Q: The target is the beta-barrel protein YwiB from Clostridiales bacterium: MRLVTMGTLTGENDTWKLRYEENQSDTKEKRRVTMTMDGGVVTMARDGSWGTNMVFRQGRRFETSYTTPFGSFGMGIFPTQVNYKVEDSGDGEIALRYQLDIQGQFTSVNDLKISFSPNNRA

The starting minibinder is: SIMEDKLRKTIIELEKEPEYKHAAKDFKKLIILYKKFIKSRNKKDFEEVRSLIVFQFVKLYPADIFGDYKEPIKVLNEALDEVESIYNS

Computed backbone of the complex, before any changes:
């Protein structure tokens, strides 16, 4: 599955913020995603009823509370790949590979690749 | 039943791709617990099937980056509504 959407990129000097919207699977409501890229660390924040805040530092486990309509659950993230590149042109890419667990139980290995480019390229 | 058919179709679709294998296994467990609750109608079996449905939601949403689980999540919502309706009627 691929998502193509419009977003905004802000920042400079190897510190970047990418913001875009995505669909939630069981609703027509869109959710806002904010990605930050700074010093080799990527963060991803999703808002909404099933919102998450994830920190990706390669090789380092991140733990957080995952709040849902059914209560709060423990979530663990173990990123094995954290890469990003932003060109002077505004073209760029984020590539993440991470293991996800909920309540200490392995759930999945996720591969996320986000490619972005300026909309008004001449 | 209609719900059983929906659950089986969901498993077949998920099994088409290796990366959805974990979700397919959970739906196979769900069929078992669903049928047990439908037969017994007791509190223990209700709590078990409801807990599995809820935990499946909790696992699918963080893994659902691109809407790949749209149909499975829809079926889970329907299953939850049905088991709660049956138990509370």
């Amino acid at each position: 599955m691929r998502l193509v959407t419009m977003g905004t990129l802000t920042g400079e000097n190897d510190t970047w913020k990418l913001r875009y919207e995505e669909n939630q699977s069981d609703t027509k409501e869109k959710r806002r995603v904010t990605m930050t890229m700074d010093g080799g660390v990527v963060t991803m924040a999703r808002d909404g009823s099933w919102g998450t805040n994830m920190v990706f530092r390669q090789g380092r486990r991140f733990e957080t509370s995952y709040t849902t309509p059914f209560g709060s659950f423990g979530m663990g993230i173990f990123p094995t790949q954290v890469n990003y590149k932003v060109e002077d042109s505004g073209d760029g890419e984020i590539a993440l590979r991470y293991q996800l667990d909920i309540q200490g139980q392995f759930t999945s290995v996720n591969d996320l690749k986000i490619s972005f480019s300026p909309n008004n390229r001449a | 039943s209609i719900m059983e058919d929906k659950l089986r179709k969901t498993i077949i679709e998920l099994e088409k791709e290796p990366e959805y294998k974990h979700a397919a296994k959970d739906f196979k467990k769900l069929i078992i617990l669903y049928k047990k609750f439908i037969k017994s109608r007791n509190k223990k079996d209700f709590e078990e099937v409801r807990s599995l449905i809820v935990f499946q939601f909790v696992k699918l949403y963080p893994a659902d980056i691109f809407g790949d689980y749209k149909e499975p999540i829809k079926v889970l919502n329907e299953a939850l509504d049905e088991v709660e309706s049956i138990y509370n009627s």

A: All structures and changes in binding here are predictions, not measurements.

Q: Does p.Lys59Phe in the binder improve complementarity with the target?

A: No, predicted binding worsens. Lys59, on helix 3, rests against the target's Thr107. With phenylalanine the binder cannot be placed reliably, so contacts cannot explain the loss.

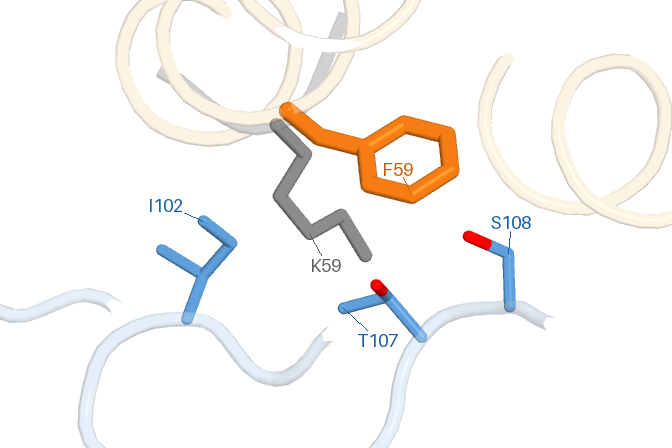
Close-up of p.Lys59Phe, with the old side chain gray, the new one orange, and target Ile102, Thr107 and Ser108 blue. Dashes in these pictures mark polar contacts in a single prediction; the discussion ignores those that don't recur across predictions.

Q: Is the p.Gly67Leu mutant worse at binding than the current lead, the starting design?

A: Yes, it is predicted to be worse. This loop glycine grazes target Met1 and Ser25. The mutant's pose is uncertain, but the loop may need glycine's small size or backbone freedom.

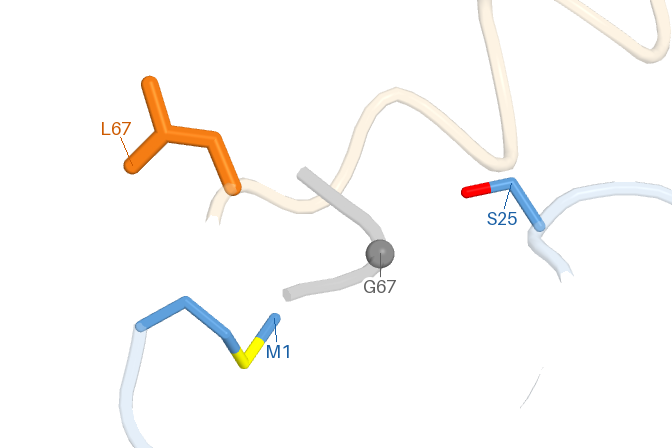
The p.Gly67Leu mutant laid onto the earlier design's pose, with target Met1 and Ser25.

Q: What is the expected outcome of p.Lys59Tyr?

A: Probably diminished binding. Again, no dependable pose shows what replaces the contact with target Thr107. Both aromatic replacements fare worse, suggesting that lysine's flexibility or charge matters here.

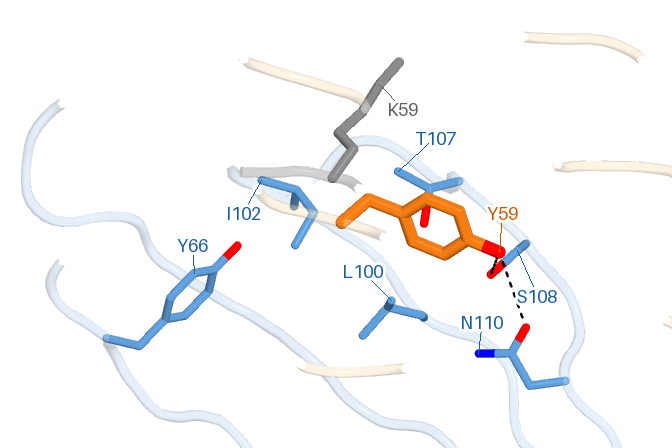
Close-up of p.Lys59Tyr with target Ile102, Thr107 and Ser108.

Q: Does p.Pro62Ala improve the fit at the interface?

A: Yes, predicted binding improves, and this becomes the current lead. On helix 3, proline lies against target Tyr66, Met75 and Leu100. Alanine meets target Tyr66 and Ile102, with a backbone hydrogen bond to that tyrosine, while binder Phe66 gains contact with target Leu3. A small, helix-friendly residue may settle more easily into this hydrophobic patch.

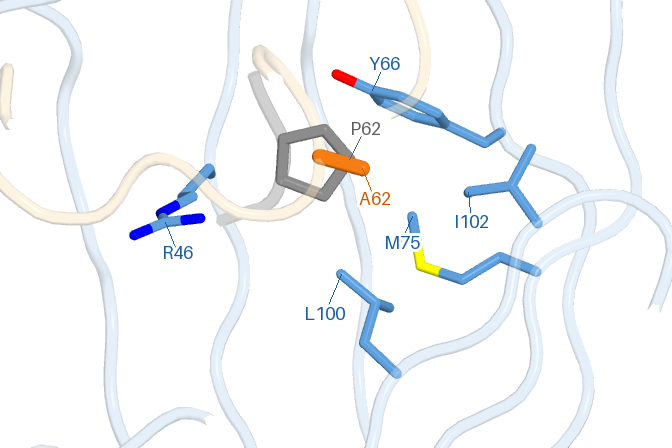
Close-up of p.Pro62Ala with target Tyr66, Met75, Leu100 and Ile102.

Q: Is the p.Val54Trp mutant worse than the current lead?

A: Yes, its modelled binding is weaker. Both side chains contact target Phe70 from helix 3, so the large indole seems to add bulk without finding another partner.

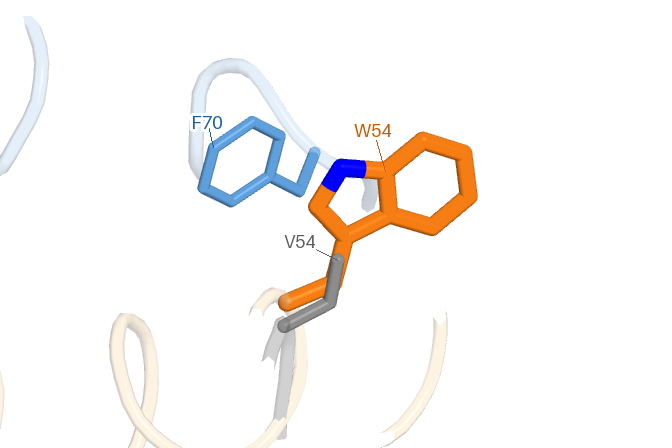
Close-up of p.Val54Trp with target Phe70.

Q: What is expected from p.Ile65Val?

A: Probably unchanged binding, so isoleucine stays. In the binder's loop it sits against target Asn110 and Leu112, which the shorter valine only brushes. Binder Val58 meanwhile picks up target Trp50. Close packing at position 65 appears dispensable.

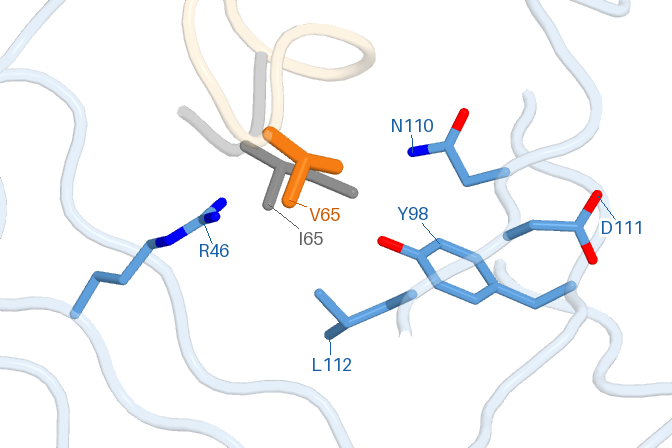
Close-up of p.Ile65Val with target Tyr98, Asn110 and Leu112.

Q: Does p.His22Asn improve complementarity?

A: No, predicted binding is about the same, and histidine stays. Either residue leans on target Phe106 from helix 2, so the imidazole seems unnecessary. Binder Val58 again gains target Trp50, without evident benefit.

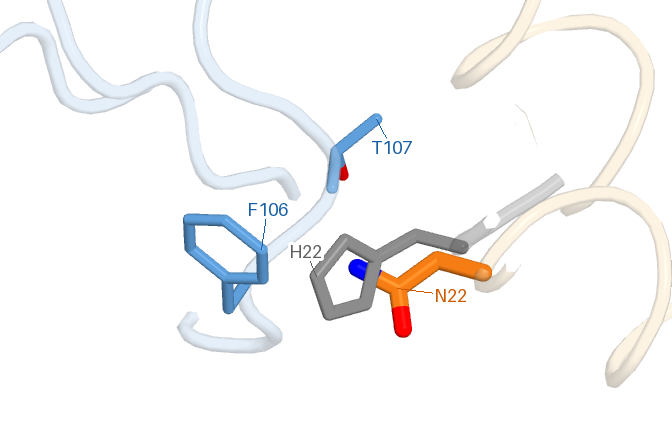
Close-up of p.His22Asn with target Phe106 and Thr107.

Q: Does the p.Tyr61His mutant bind less well than the current lead?

A: No, it is predicted to bind better, and the mutation is carried forward. Like tyrosine, histidine on helix 3 hydrogen-bonds to target Asp26 and contacts both it and Trp50. The smaller polar ring may fit there more comfortably. Binder Val58 also reaches target Trp50, though that contact has appeared in mutants that bring no gain.

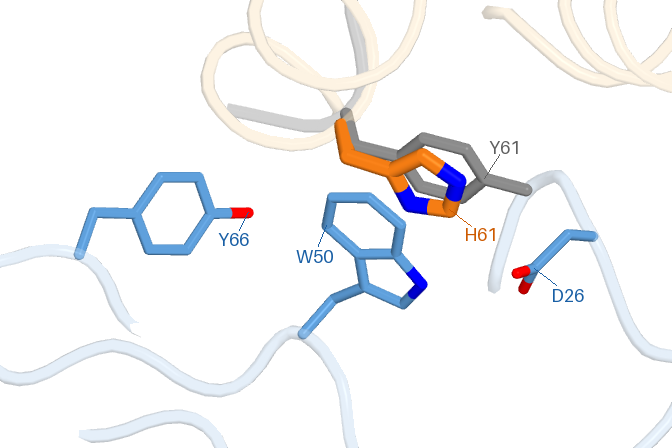
Close-up of p.Tyr61His with target Asp26, Trp50 and Tyr66.

Q: What is the expected effect of p.Phe55Leu?

A: Probably little change in binding, so phenylalanine remains. From helix 3 its ring spans target Ile102, Gln103 and Gln105, while leucine keeps only Gln103. The wider coverage apparently adds little.

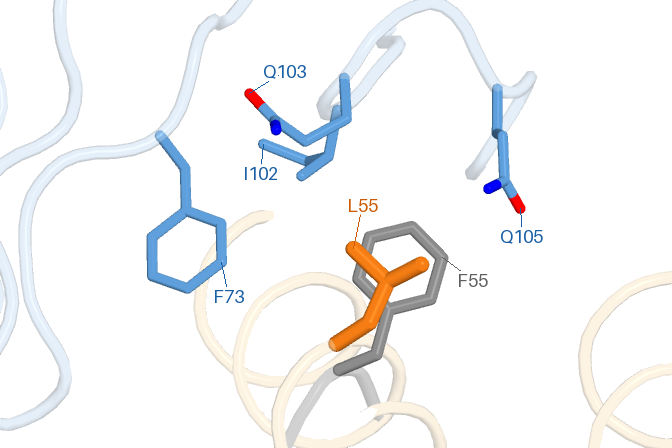
Close-up of p.Phe55Leu with target Ile102, Gln103 and Gln105.

Q: Does p.Val58Ala make the surfaces fit better?

A: No, computed binding worsens. Valine on helix 3 nestles among target Trp50, Tyr66, Thr68 and Phe73, and alanine reaches only the last. Although binder Phe55 gains contact with that same phenylalanine, the largely aromatic pocket is probably left underfilled.

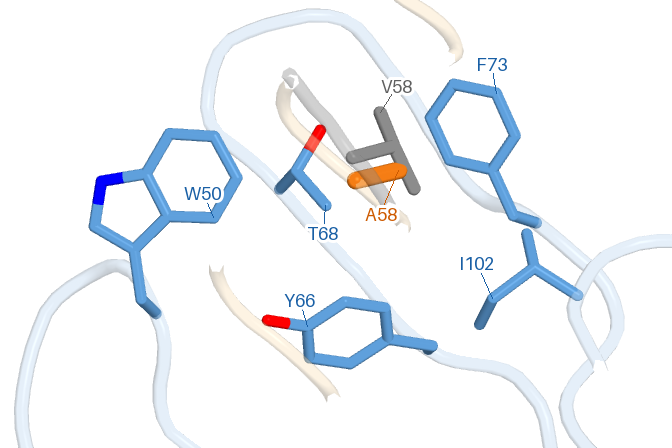
Close-up of p.Val58Ala with target Trp50, Tyr66, Thr68 and Phe73.

Q: Is the p.Asp64Glu mutant worse than the current lead?

A: Yes, predicted binding is weaker. This loop aspartate hydrogen-bonds to target Ser25, and its backbone to target Arg31 and Arg46. Glutamate only skims these residues, and binder Ile73 loses its contact with the serine too. The charge is the same, so the extra length probably upsets the hydrogen-bond geometry.

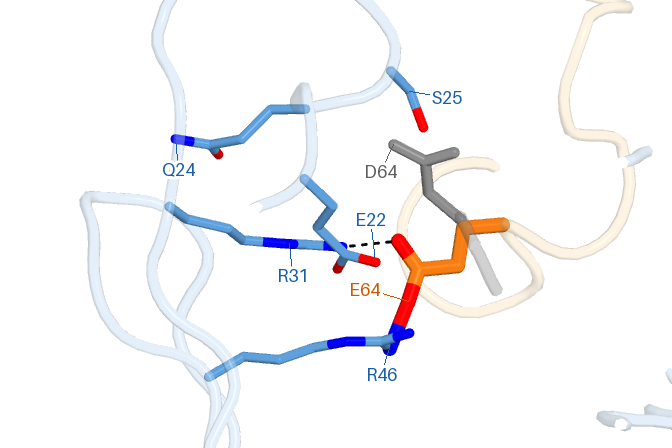
Close-up of p.Asp64Glu with target Ser25, Arg31 and Arg46.

Q: What binding outcome is expected for p.Ala63Tyr?

A: Probably greatly diminished binding. Alanine on helix 3 lies just within reach of target Leu100, Thr107, Ser108 and Asn110. Tyrosine presses against them all and hydrogen-bonds to the threonine and serine, while binder Glu19 gains target Met1. However, binder His22, Val58 and Ala62 lose target Phe106, Trp50 and Ile102, respectively. The ring may wedge the surfaces apart.

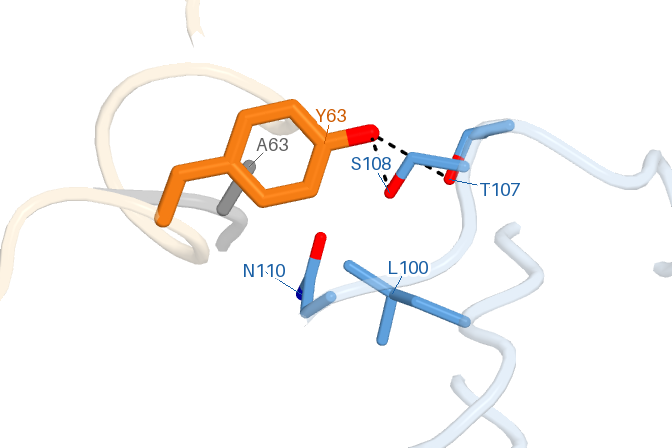
Close-up of p.Ala63Tyr with target Leu100, Thr107, Ser108 and Asn110.

Q: Does p.Ile65Gln improve complementarity?

A: No, modelled binding is essentially unchanged, and the mutation is not kept. Glutamine holds on to target Asn110 but gives up Leu112. As with valine, this suggests a tolerant loop position.

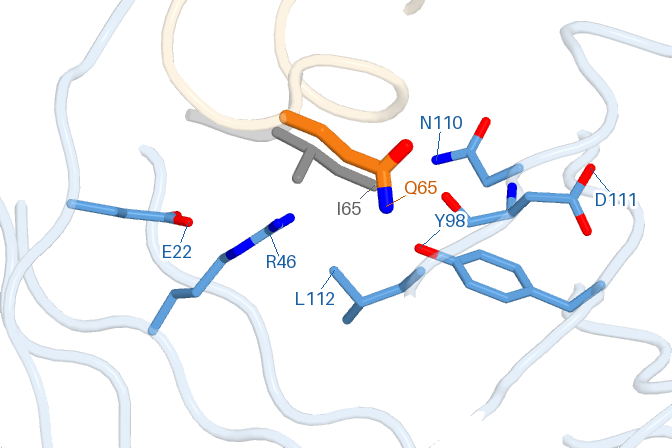
Close-up of p.Ile65Gln with target Arg46, Asn110 and Leu112.

Q: Is the p.His22Phe mutant a weaker binder than the current lead?

A: No, they are predicted to be comparable, so histidine stays. Phenylalanine trades target Phe106 for Thr107 and Ser108 along the same strand, apparently an even exchange.

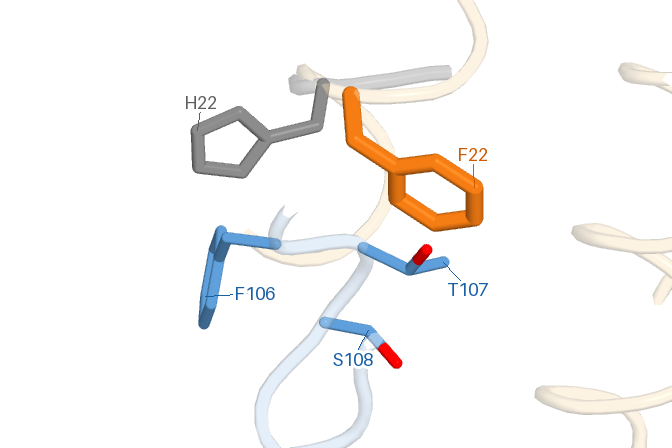
Close-up of p.His22Phe with target Phe106, Thr107 and Ser108.

Q: What is the expected outcome of p.Phe57Leu?

A: Probably improved binding, and the mutation joins the current lead. Both residues meet target Phe70 from helix 3, and binder His61 loses its hydrogen bond to target Asp26, so the contacts do not explain the gain. Leucine's smaller size or greater helix preference might contribute.

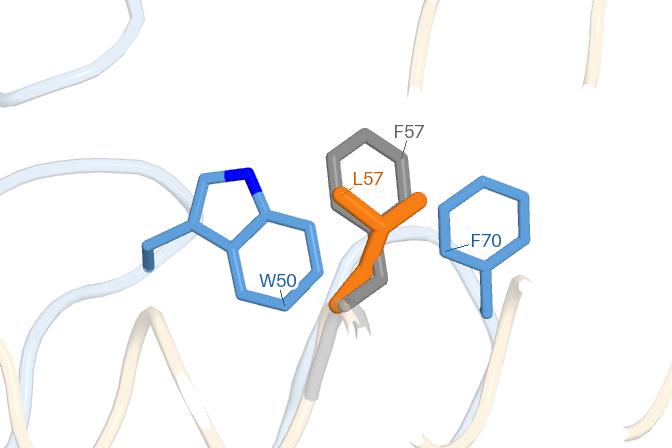
Close-up of p.Phe57Leu with target Trp50 and Phe70.

Q: Does p.Ala62Leu improve the fit to the target?

A: No, predicted binding worsens. Leucine keeps target Tyr66 and Ile102 and adds Met54, Met75 and Leu100. Binder Val58 gains target Ile102, but binder Lys59 loses it, and binder Phe55 loses target Gln103. Since alanine also outranks proline, extra bulk here may displace its neighbours.

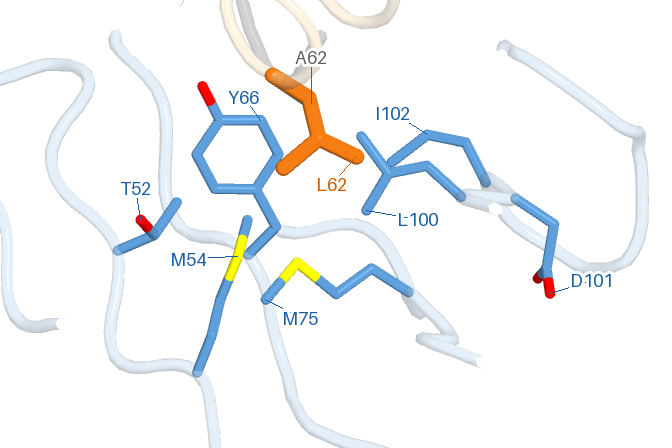
Close-up of p.Ala62Leu with target Met54, Tyr66, Met75, Leu100 and Ile102.

Q: Is the p.Val58Leu mutant worse than the current lead?

A: Yes, computed binding is weaker. Leucine retains target Trp50, Thr68 and Phe73 and reaches Ile102, but no longer packs against Tyr66, which instead hydrogen-bonds to the binder backbone at positions 58 and 62. Binder Lys59 and Ala62 lose target Ile102, and the lysine's hydrogen bond to target Gln105 disappears. With alanine also worse, the pocket seems sized for valine.

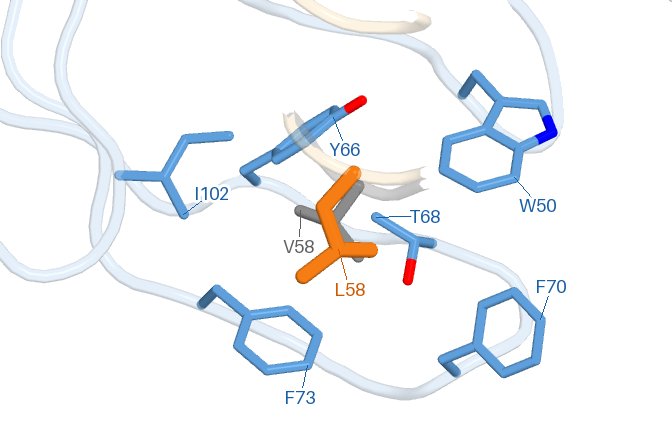
Close-up of p.Val58Leu with target Trp50, Tyr66, Thr68, Phe73 and Ile102.

Q: What is expected from p.Asn77His?

A: Probably unchanged binding, so asparagine stays. In the current lead this helix 4 residue makes only glancing contact with target Asp26, and histidine does likewise.

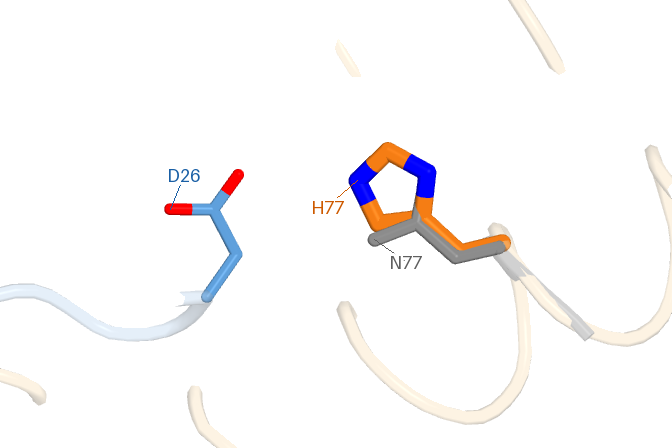
Close-up of p.Asn77His with target Asp26.

Q: Which design ranks best overall?

A: The one carrying p.Phe57Leu + p.Tyr61His + p.Pro62Ala. It is predicted to bind far better than the start, and its interface is modelled with confidence: SIMEDKLRKTIIELEKEPEYKHAAKDFKKLIILYKKFIKSRNKKDFEEVRSLIVFQLVKLHAADIFGDYKEPIKVLNEALDEVESIYNS

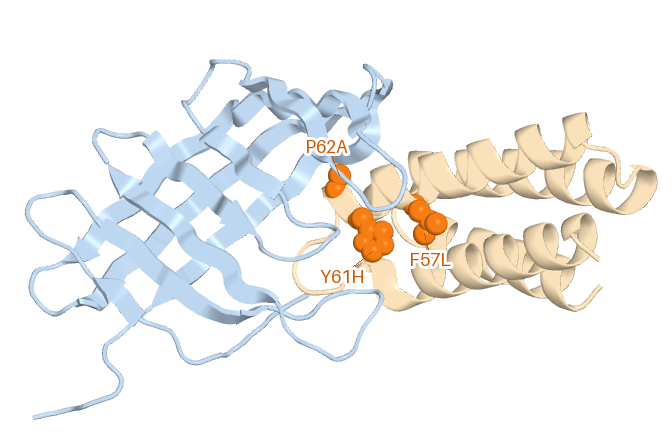
The whole final complex, with the target pale blue, the binder pale orange, and side chains that differ from the start as orange spheres.

Q: What does this target want from a binder?

A: The predictions favor modestly sized side chains on helix 3, facing the target's aromatic patch of Trp50, Tyr66, Phe70 and Phe73. On the binder, that means valine at 54 and 58, leucine at 57, histidine at 61, and alanine at 62 and 63. They also favor a flexible lysine at 59 and, in the following loop, a short aspartate at 64 and glycine at 67, both hydrogen-bonding to target Ser25. Binder positions 22, 55, 65 and 77 tolerate the replacements tried.

The changes to avoid are aromatic rings at 54, 59 and 63, larger residues at 62, 64 and 67, and either shrinking or enlarging Val58. Added contacts at one position can cost others nearby, so the predictions favor side chains sized to keep the whole helix seated.